Client: An arginine projects from one of the target's helices, beside a patch of leucines and alanines. The target is a PIN domain-containing protein from Chloroflexota, possibly just one domain of it.

Target sequence: MLLKRPKAFLDTSVIIAALMSPSGGARLLFHLSHAGAIQIVVGKGGLQETEEVLRRKASGLMGLLAQLLDEANVEIGAAPTSGQQAEAQSLLDYPPDASILAQAIASRCEWFVTHDKEHFLSNPALDELSFQIGAPGDIIAWLRQKTE

Starting minibinder, 83 residues: STKEKARELFRQLIEEFGLSPSLLKEADRLMKRYDVADALIVLRALVLKQAENFSEEEKESIRRQFRDFYRENLGDLFSSYRQ

The predicted pose of the binder on its target:
């Protein structure tokens, strides 16, 4: 039962996976957002990082990136406030990870979706946050359970 | 096969409720790349989007048909090996 559309923040690892694998779970998230089952949100910083990776290593995928973002109605999340940045920094010492987390907090997402096992998926410091953290398969499984 | 049964579900929904025939094309496209359980999450959302302004009785009929399909075809056989 989907009374509202859950907001899913995607980090760079998931955006890259969606571009590289047309049949993977990350790409399915973009199909789900297109269909209105979720709302994908990305941070401005994460999108800039994605573009830089593509420019160096896979410039031919820039068109696909633009197409996926448009077709899935992807939202660009709000910039974090100083308080949100401070909250993220209190949880994570490494500034790039803290910046991503602050963007997720500012987005007001229900899910933070990542493939980063070391810094996000297996990190007990993040257990007190109000959103769920998982890989694409985790939110897909969660959505399947909600269809009753 | 389960994919053929899913396709028949969409044919029936299209005919019964006047939904877009393009749903069959989208179903075929998704089921080429994903198993039926994952494809149906997307396709159910697309159907309910087209049914957004239908009566509550019609929406419930659609939800019931998907629920019955899941129970009869996916409950024991396909959903269990996804972690």
């Amino acid at each position: 039962m989907l009374l509202k559309r859950p907001k899913a923040f995607l980090d760079t690892s998931v955006i890259i996976a969606a571009l590289m694998s047309p049949s993977g779970g990350a790409r399915l998230l973009f199909h789900l957002s297109h269909a209105g089952a979720i709302q994908i949100v990305v941070g401005k910083g994460g999108l800039q990082e994605t573009e830089e990776v593509l420019r160096r290593k896979a410039s031919g995928l820039m068109g696909l990136l633009a197409q996926l973002l448009d077709e899935a109605n992807v939202e660009i999340g709000a910039a974090p406030t100083s308080g949100q940045q401070a909250e993220a920094q209190s949880l994570l010492d490494y500034p790039p990870d803290a910046s991503i987390l602050a963007q997720a907090i500012a987005s007001r997402c229900e899910w933070f979706v990542t493939h980063d096992k070391e810094h996000f998926l297996s990190n007990p410091a993040l257990d007190e946050l109000s959103f769920q953290i998982g890989a694409p398969g985790d939110i897909i499984a969660w959505l399947r359970q909600k269809t009753e | 096969s389960t994919k053929e049964k899913a396709r028949e579900l969409f044919r029936q929904l299209i005919e019964e409720f006047g939904l877009s025939p393009s749903l069959l094309k989208e179903a075929d496209r998704l089921m080429k790349r994903y198993d039926v359980a994952d494809a149906l999450i997307v396709l159910r959302a697309l159907v309910l989007k087209q049914a957004e302004n239908f009566s509550e009785e019609e929406k419930e009929s659609i939800r019931r048909q998907f629920r019955d399909f899941y129970r009869e075809n996916l409950g024991d056989l396909f959903s269990s090996y996804r972690q």

How do the two fit together?

Consultant: Every structure and outcome here is computed, with no experiment behind it. The binder's third helix lays I41, V42, A45 and L46 across target L28, H31, L32, A35 and A37. Binder D38 forms a salt bridge with that arginine, R144, while Y34, in the preceding loop, rests against target S23, L28 and H31. Each candidate alters the working design, the best binder so far.

Client: What does K49V/Y70N do?

Consultant: Predicted binding is sharply reduced, and no reliable pose emerges. K49, on helix 3, only grazes target H34 and A35, and Y70, on helix 4, grazes target T147. Such faint contacts don't explain the loss.

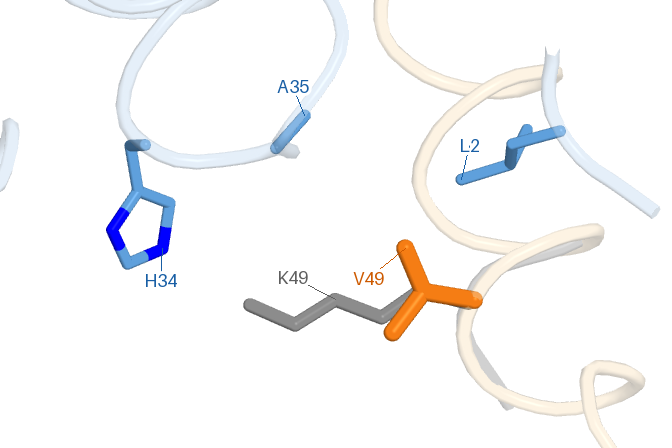
K49V near target L2, H34 and A35, with the old side chain gray, the new one orange and target residues blue. Only one of the repeated predictions is pictured each time, with dashes for its possible hydrogen bonds; only those that persist from model to model count as bonds in the text.

Client: And D38T/Y70D?

Consultant: Predicted affinity decreases steeply, leaving the placement uncertain. D38 touches target L28 as well as pairing with R144. Neutral threonine cannot form that salt bridge, a plausible cost, though Y70D may contribute.

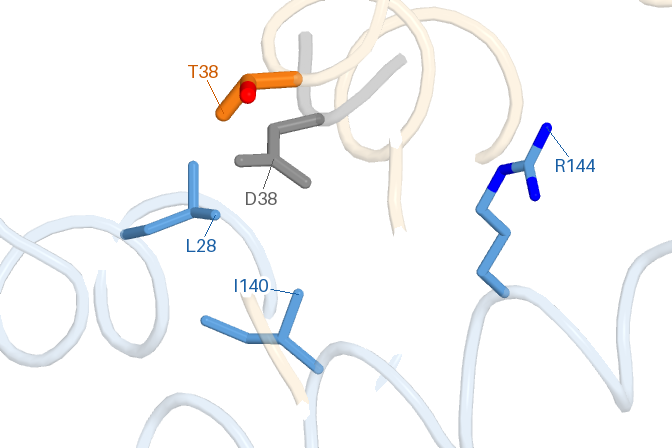
D38T beside target L28, I140 and R144.

Client: What about D38E/R67L?

Consultant: Predicted binding is reduced, again without a dependable pose. Glutamate keeps the charge but is one carbon longer, which may misalign it with target R144. Helix 4 also loses R67, which brushes target E148, so the cause is ambiguous.

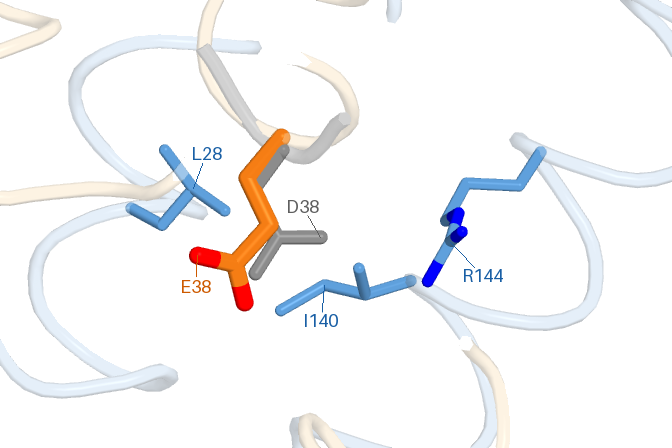
D38E with target L28, I140 and R144.

Client: How does A45V/L46E fare on helix 3?

Consultant: There is a large decrease in predicted affinity, and the complex is poorly defined. Both original residues lie against target A35, and A45 also meets target A37. Added bulk and a new charge could each disturb this nonpolar contact.

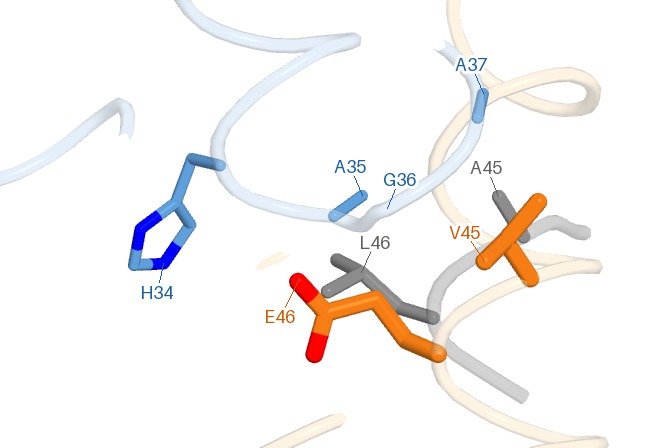
A45V/L46E opposite target H34, A35, G36 and A37.

Client: What happens with Y34L in the loop?

Consultant: Predicted binding is greatly reduced, with no trustworthy pose. Besides its ring contacts, Y34 hydrogen-bonds to the target backbone at P22, G24 and L28. Leucine has neither a flat ring nor a hydroxyl, so greasiness alone seems insufficient.

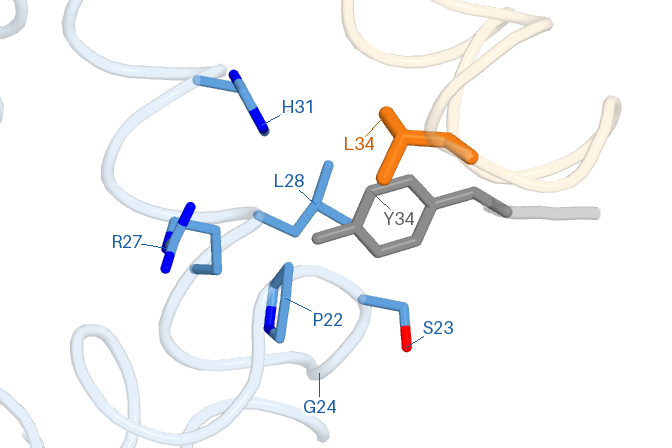
Y34L among target P22, S23, G24, R27, L28 and H31.

Client: And R33W/Y34K?

Consultant: Predicted affinity decreases heavily, and the binder finds no clear seat. Tryptophan removes the like-charge pairing of R33, on helix 2, with target R27. Lysine, however, puts a positive charge back nearby and gives up the ring, which may outweigh any relief.

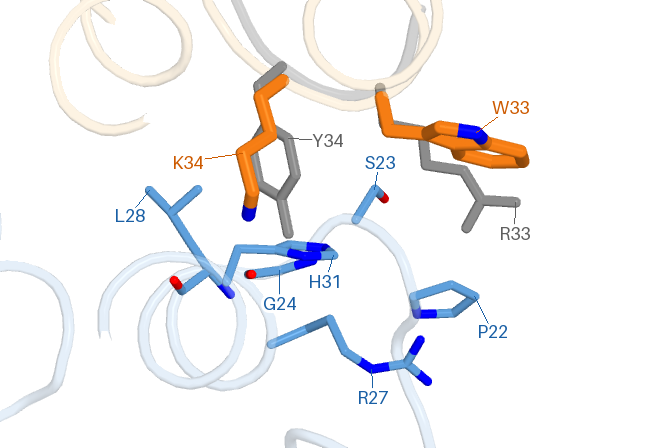
R33W/Y34K overlaid on the earlier pose, with target P22, S23, G24, R27, L28 and H31.

Client: What does A45V do by itself?

Consultant: Predicted binding is strongly reduced, and the pose is unresolved. The alanine's methyl group sits against target A35 and A37, apparently with little room for a branched side chain. This change alone could account for the A45V/L46E result.

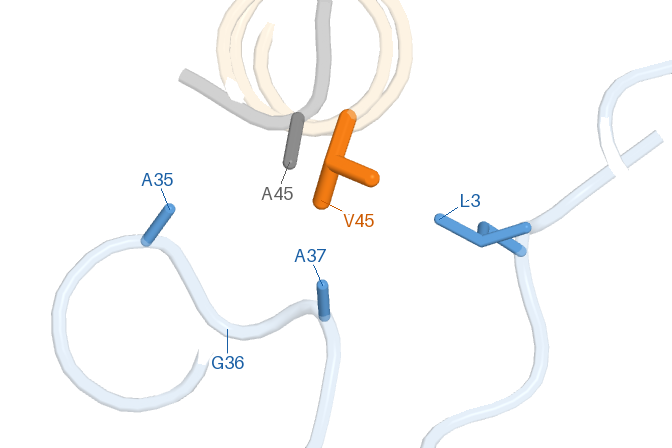
A45V facing target L3, A35, G36 and A37.

Client: How about R33E/D38E/K49R?

Consultant: Predicted affinity decreases. E33 touches target S23, and R49 hydrogen-bonds to the backbone of target H34 while contacting A35. But E38 keeps only the target L28 contact, without the R144 salt bridge, and binder Y34 loses its bond to target P22. Those losses may exceed the gains, suggesting that the acid's length matters.

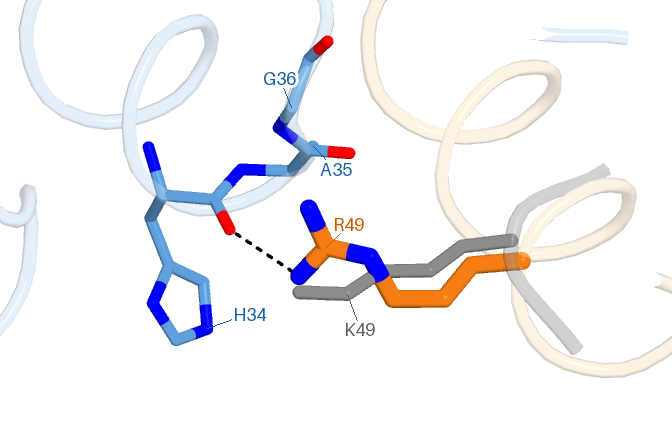
K49R next to target H34, A35 and G36.

Client: What comes of Y34F/A37P?

Consultant: Predicted binding is improved, and this becomes the working design. F34 keeps the contacts with target S23, L28 and H31 without the hydrogen bonds, so the ring appears to matter more than the hydroxyl. P37 only skims target R144, as the alanine did. Proline may steady the start of helix 3, but the credit can't be divided.

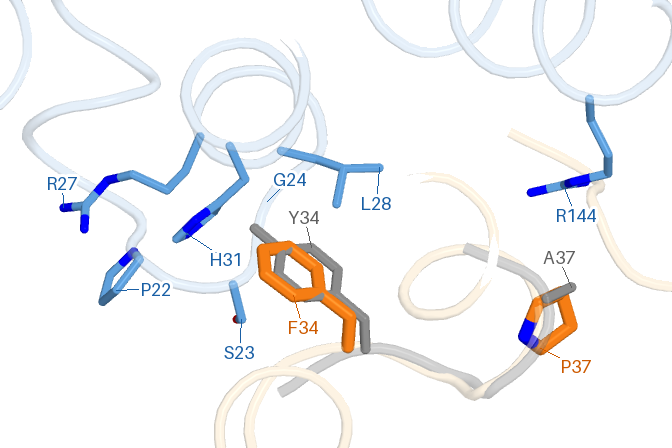
Y34F/A37P with target P22, S23, G24, R27, L28, H31 and R144.

Client: From there, what about F34N/I41D/R44M?

Consultant: Predicted affinity decreases drastically, with no credible pose. Asparagine removes the ring, aspartate puts a charge where I41 meets target L32 and R144, and methionine replaces R44 against target T147. Making two hydrophobic contacts polar is the likeliest explanation.

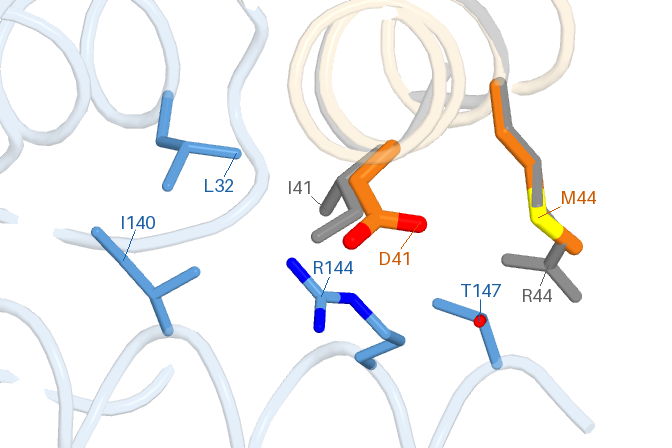
I41D and R44M superimposed on the earlier pose, near target L32, I140, R144 and T147.

Client: And I41S/R44L?

Consultant: Predicted binding is reduced. S41 hydrogen-bonds to target R144 but no longer reaches L32, while L44 preserves the contact with target T147. The new bond probably doesn't repay the lost hydrophobic contact, though the leucine may have its own cost.

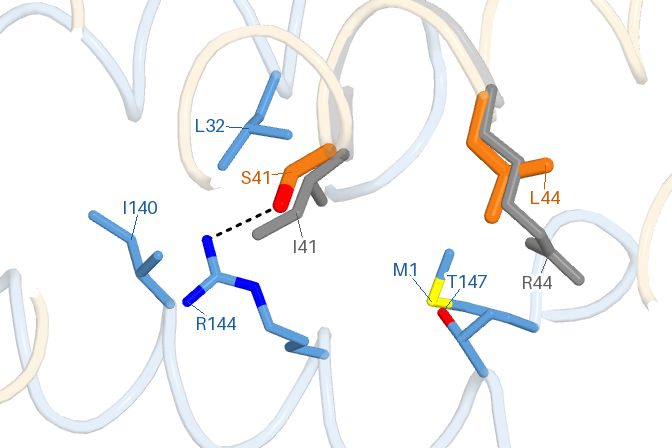
I41S/R44L alongside target M1, L32, I140, R144 and T147.

Client: What is the result for D38Y/L46F?

Consultant: A steep decrease in predicted affinity, with the binder's position in doubt. Tyrosine cannot make the salt bridge to target R144, and both rings add bulk, one by target L28 and the other by A35. Crowding at either spot is possible.

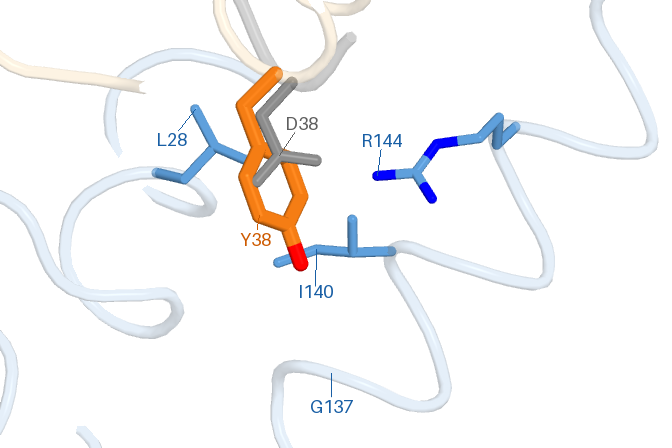
D38Y laid over the earlier pose, with target L28, G137, I140 and R144.

Client: How does L48Q/L77R compare?

Consultant: Predicted affinity increases, so both changes are kept. Position 48, on helix 3, has no lasting target contact before or after, and position 77, on helix 5, loses a faint one with target R144. Binder R33 now touches target P22, but the contacts don't really explain the gain.

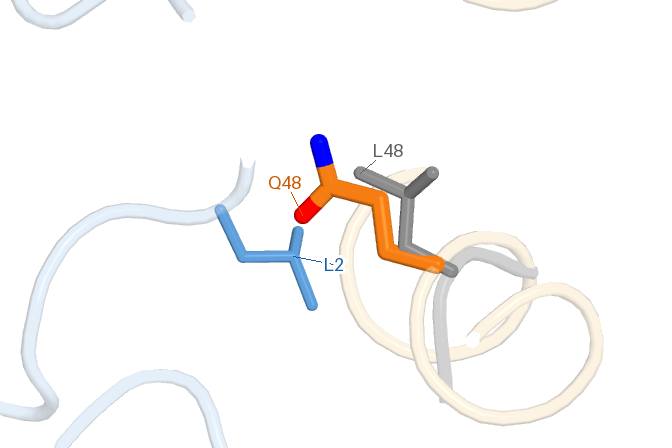
L48Q near target L2.

Client: What about I41L?

Consultant: Predicted binding is improved, and L41 joins the working design. It retains the contacts with target L32 and R144 and adds L143. Leucine branches farther from the backbone than isoleucine, which presumably lets it fill this hydrophobic space better.

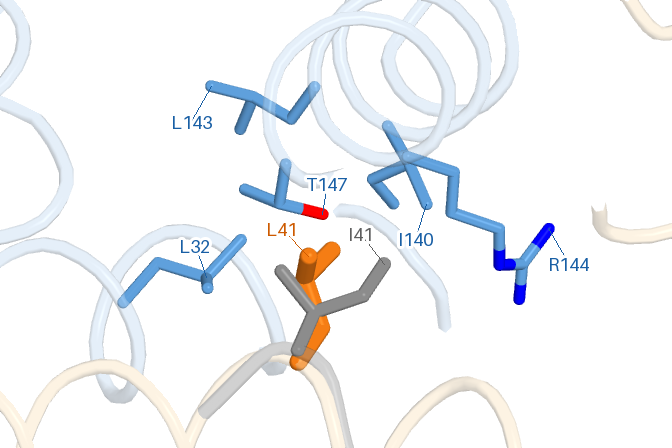
I41L amid target L32, I140, L143, R144 and T147.

Client: And A45V on this working design?

Consultant: Predicted affinity decreases, though less than it did on the starting binder. V45 still meets target A35 and A37, and binder K49 gains a hydrogen bond to the backbone of target A35. However, binder V42 loses target L28, as if the extra bulk nudges helix 3 out of place.

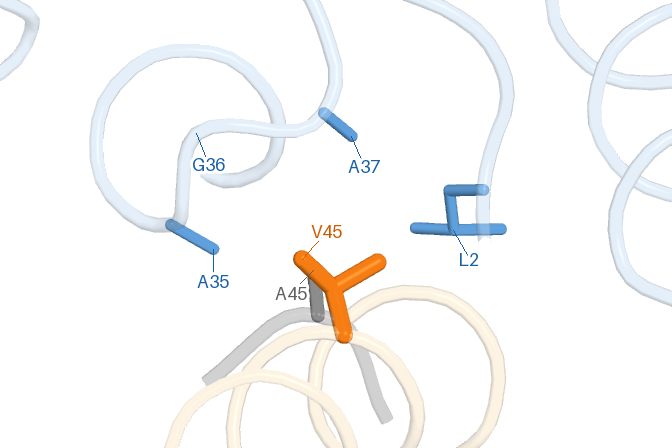
A45V against target L2, A35, G36 and A37.

Client: What does Q83N do at the C-terminus?

Consultant: Predicted binding is essentially unchanged, so Q83 stays. Neither amide holds a persistent contact with the target, and shortening the side chain seems to matter little.

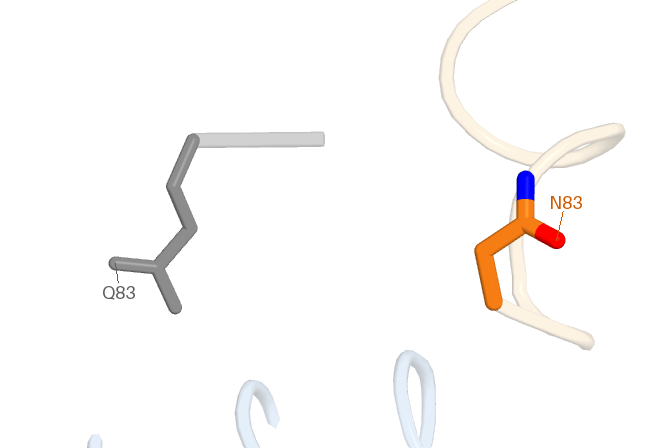
Q83N with the old binder overlaid on the new pose, and no target residue close enough to draw.

Client: And P37V/Y70N/F78W?

Consultant: Predicted affinity increases, and all three are carried forward. V37 now rests on target R144. Position 78, on helix 5, goes from grazing target E148 to lying against R144, with hydrogen bonds involving both backbones. Binder Y81 also touches R144 and bonds to it through its own backbone, and Q83 reaches target G25.

N70 has no stable target contact, and three contacts disappear: binder R33 with target S23, L41 with target L143, and A45 with target A37. Enclosing the arginine probably outweighs these, though no single change can claim the gain. Y70N evidently isn't prohibitive here, despite the K49V/Y70N result.

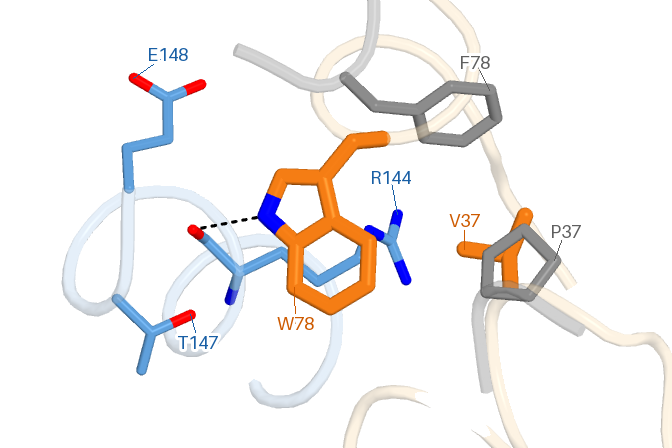
F78W and P37V beside target R144, T147 and E148.

Client: Which design comes out best overall?

Consultant: That last candidate, which differs from the start by Y34F/A37V/I41L/L48Q/Y70N/L77R/F78W. Its predicted binding is greatly improved, and its interface is modelled with confidence.

Final sequence: STKEKARELFRQLIEEFGLSPSLLKEADRLMKRFDVVDALLVLRALVQKQAENFSEEEKESIRRQFRDFNRENLGDRWSSYRQ

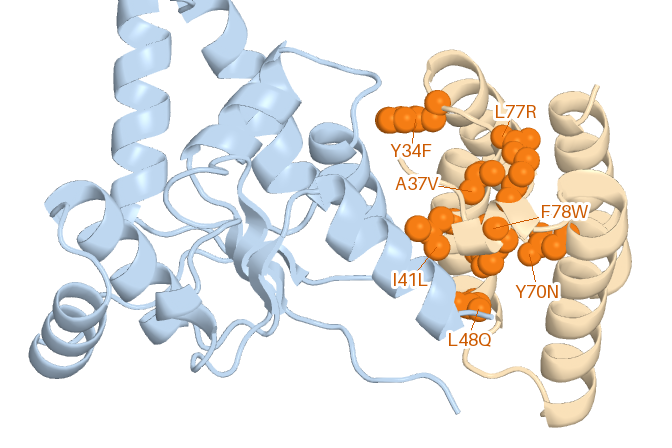
The final complex, with the target pale blue, the binder pale orange and side chains that differ from the start as orange spheres.

Client: So what does this target want from a binder?

Consultant: The predictions favor an aromatic ring at binder position 34, against target S23, R27, L28 and H31, and it needs no hydroxyl. Along helix 3 they favor aspartate at 38 to pair with target R144, leucine at 41 against target L32, and a small alanine at 45. Binder L30, V42 and L46 supply further nonpolar contact with target L28, H31, L32 and A35. They also favor surrounding R144 with binder V37, W78 and Y81, although the evidence supports these only as a group.

They disfavor leucine at 34 and valine at 45, each tested alone. From combined changes, and so less certainly, they also argue against polar residues at 34 or 41, replacing D38 even with glutamate, and charge or extra bulk at 46.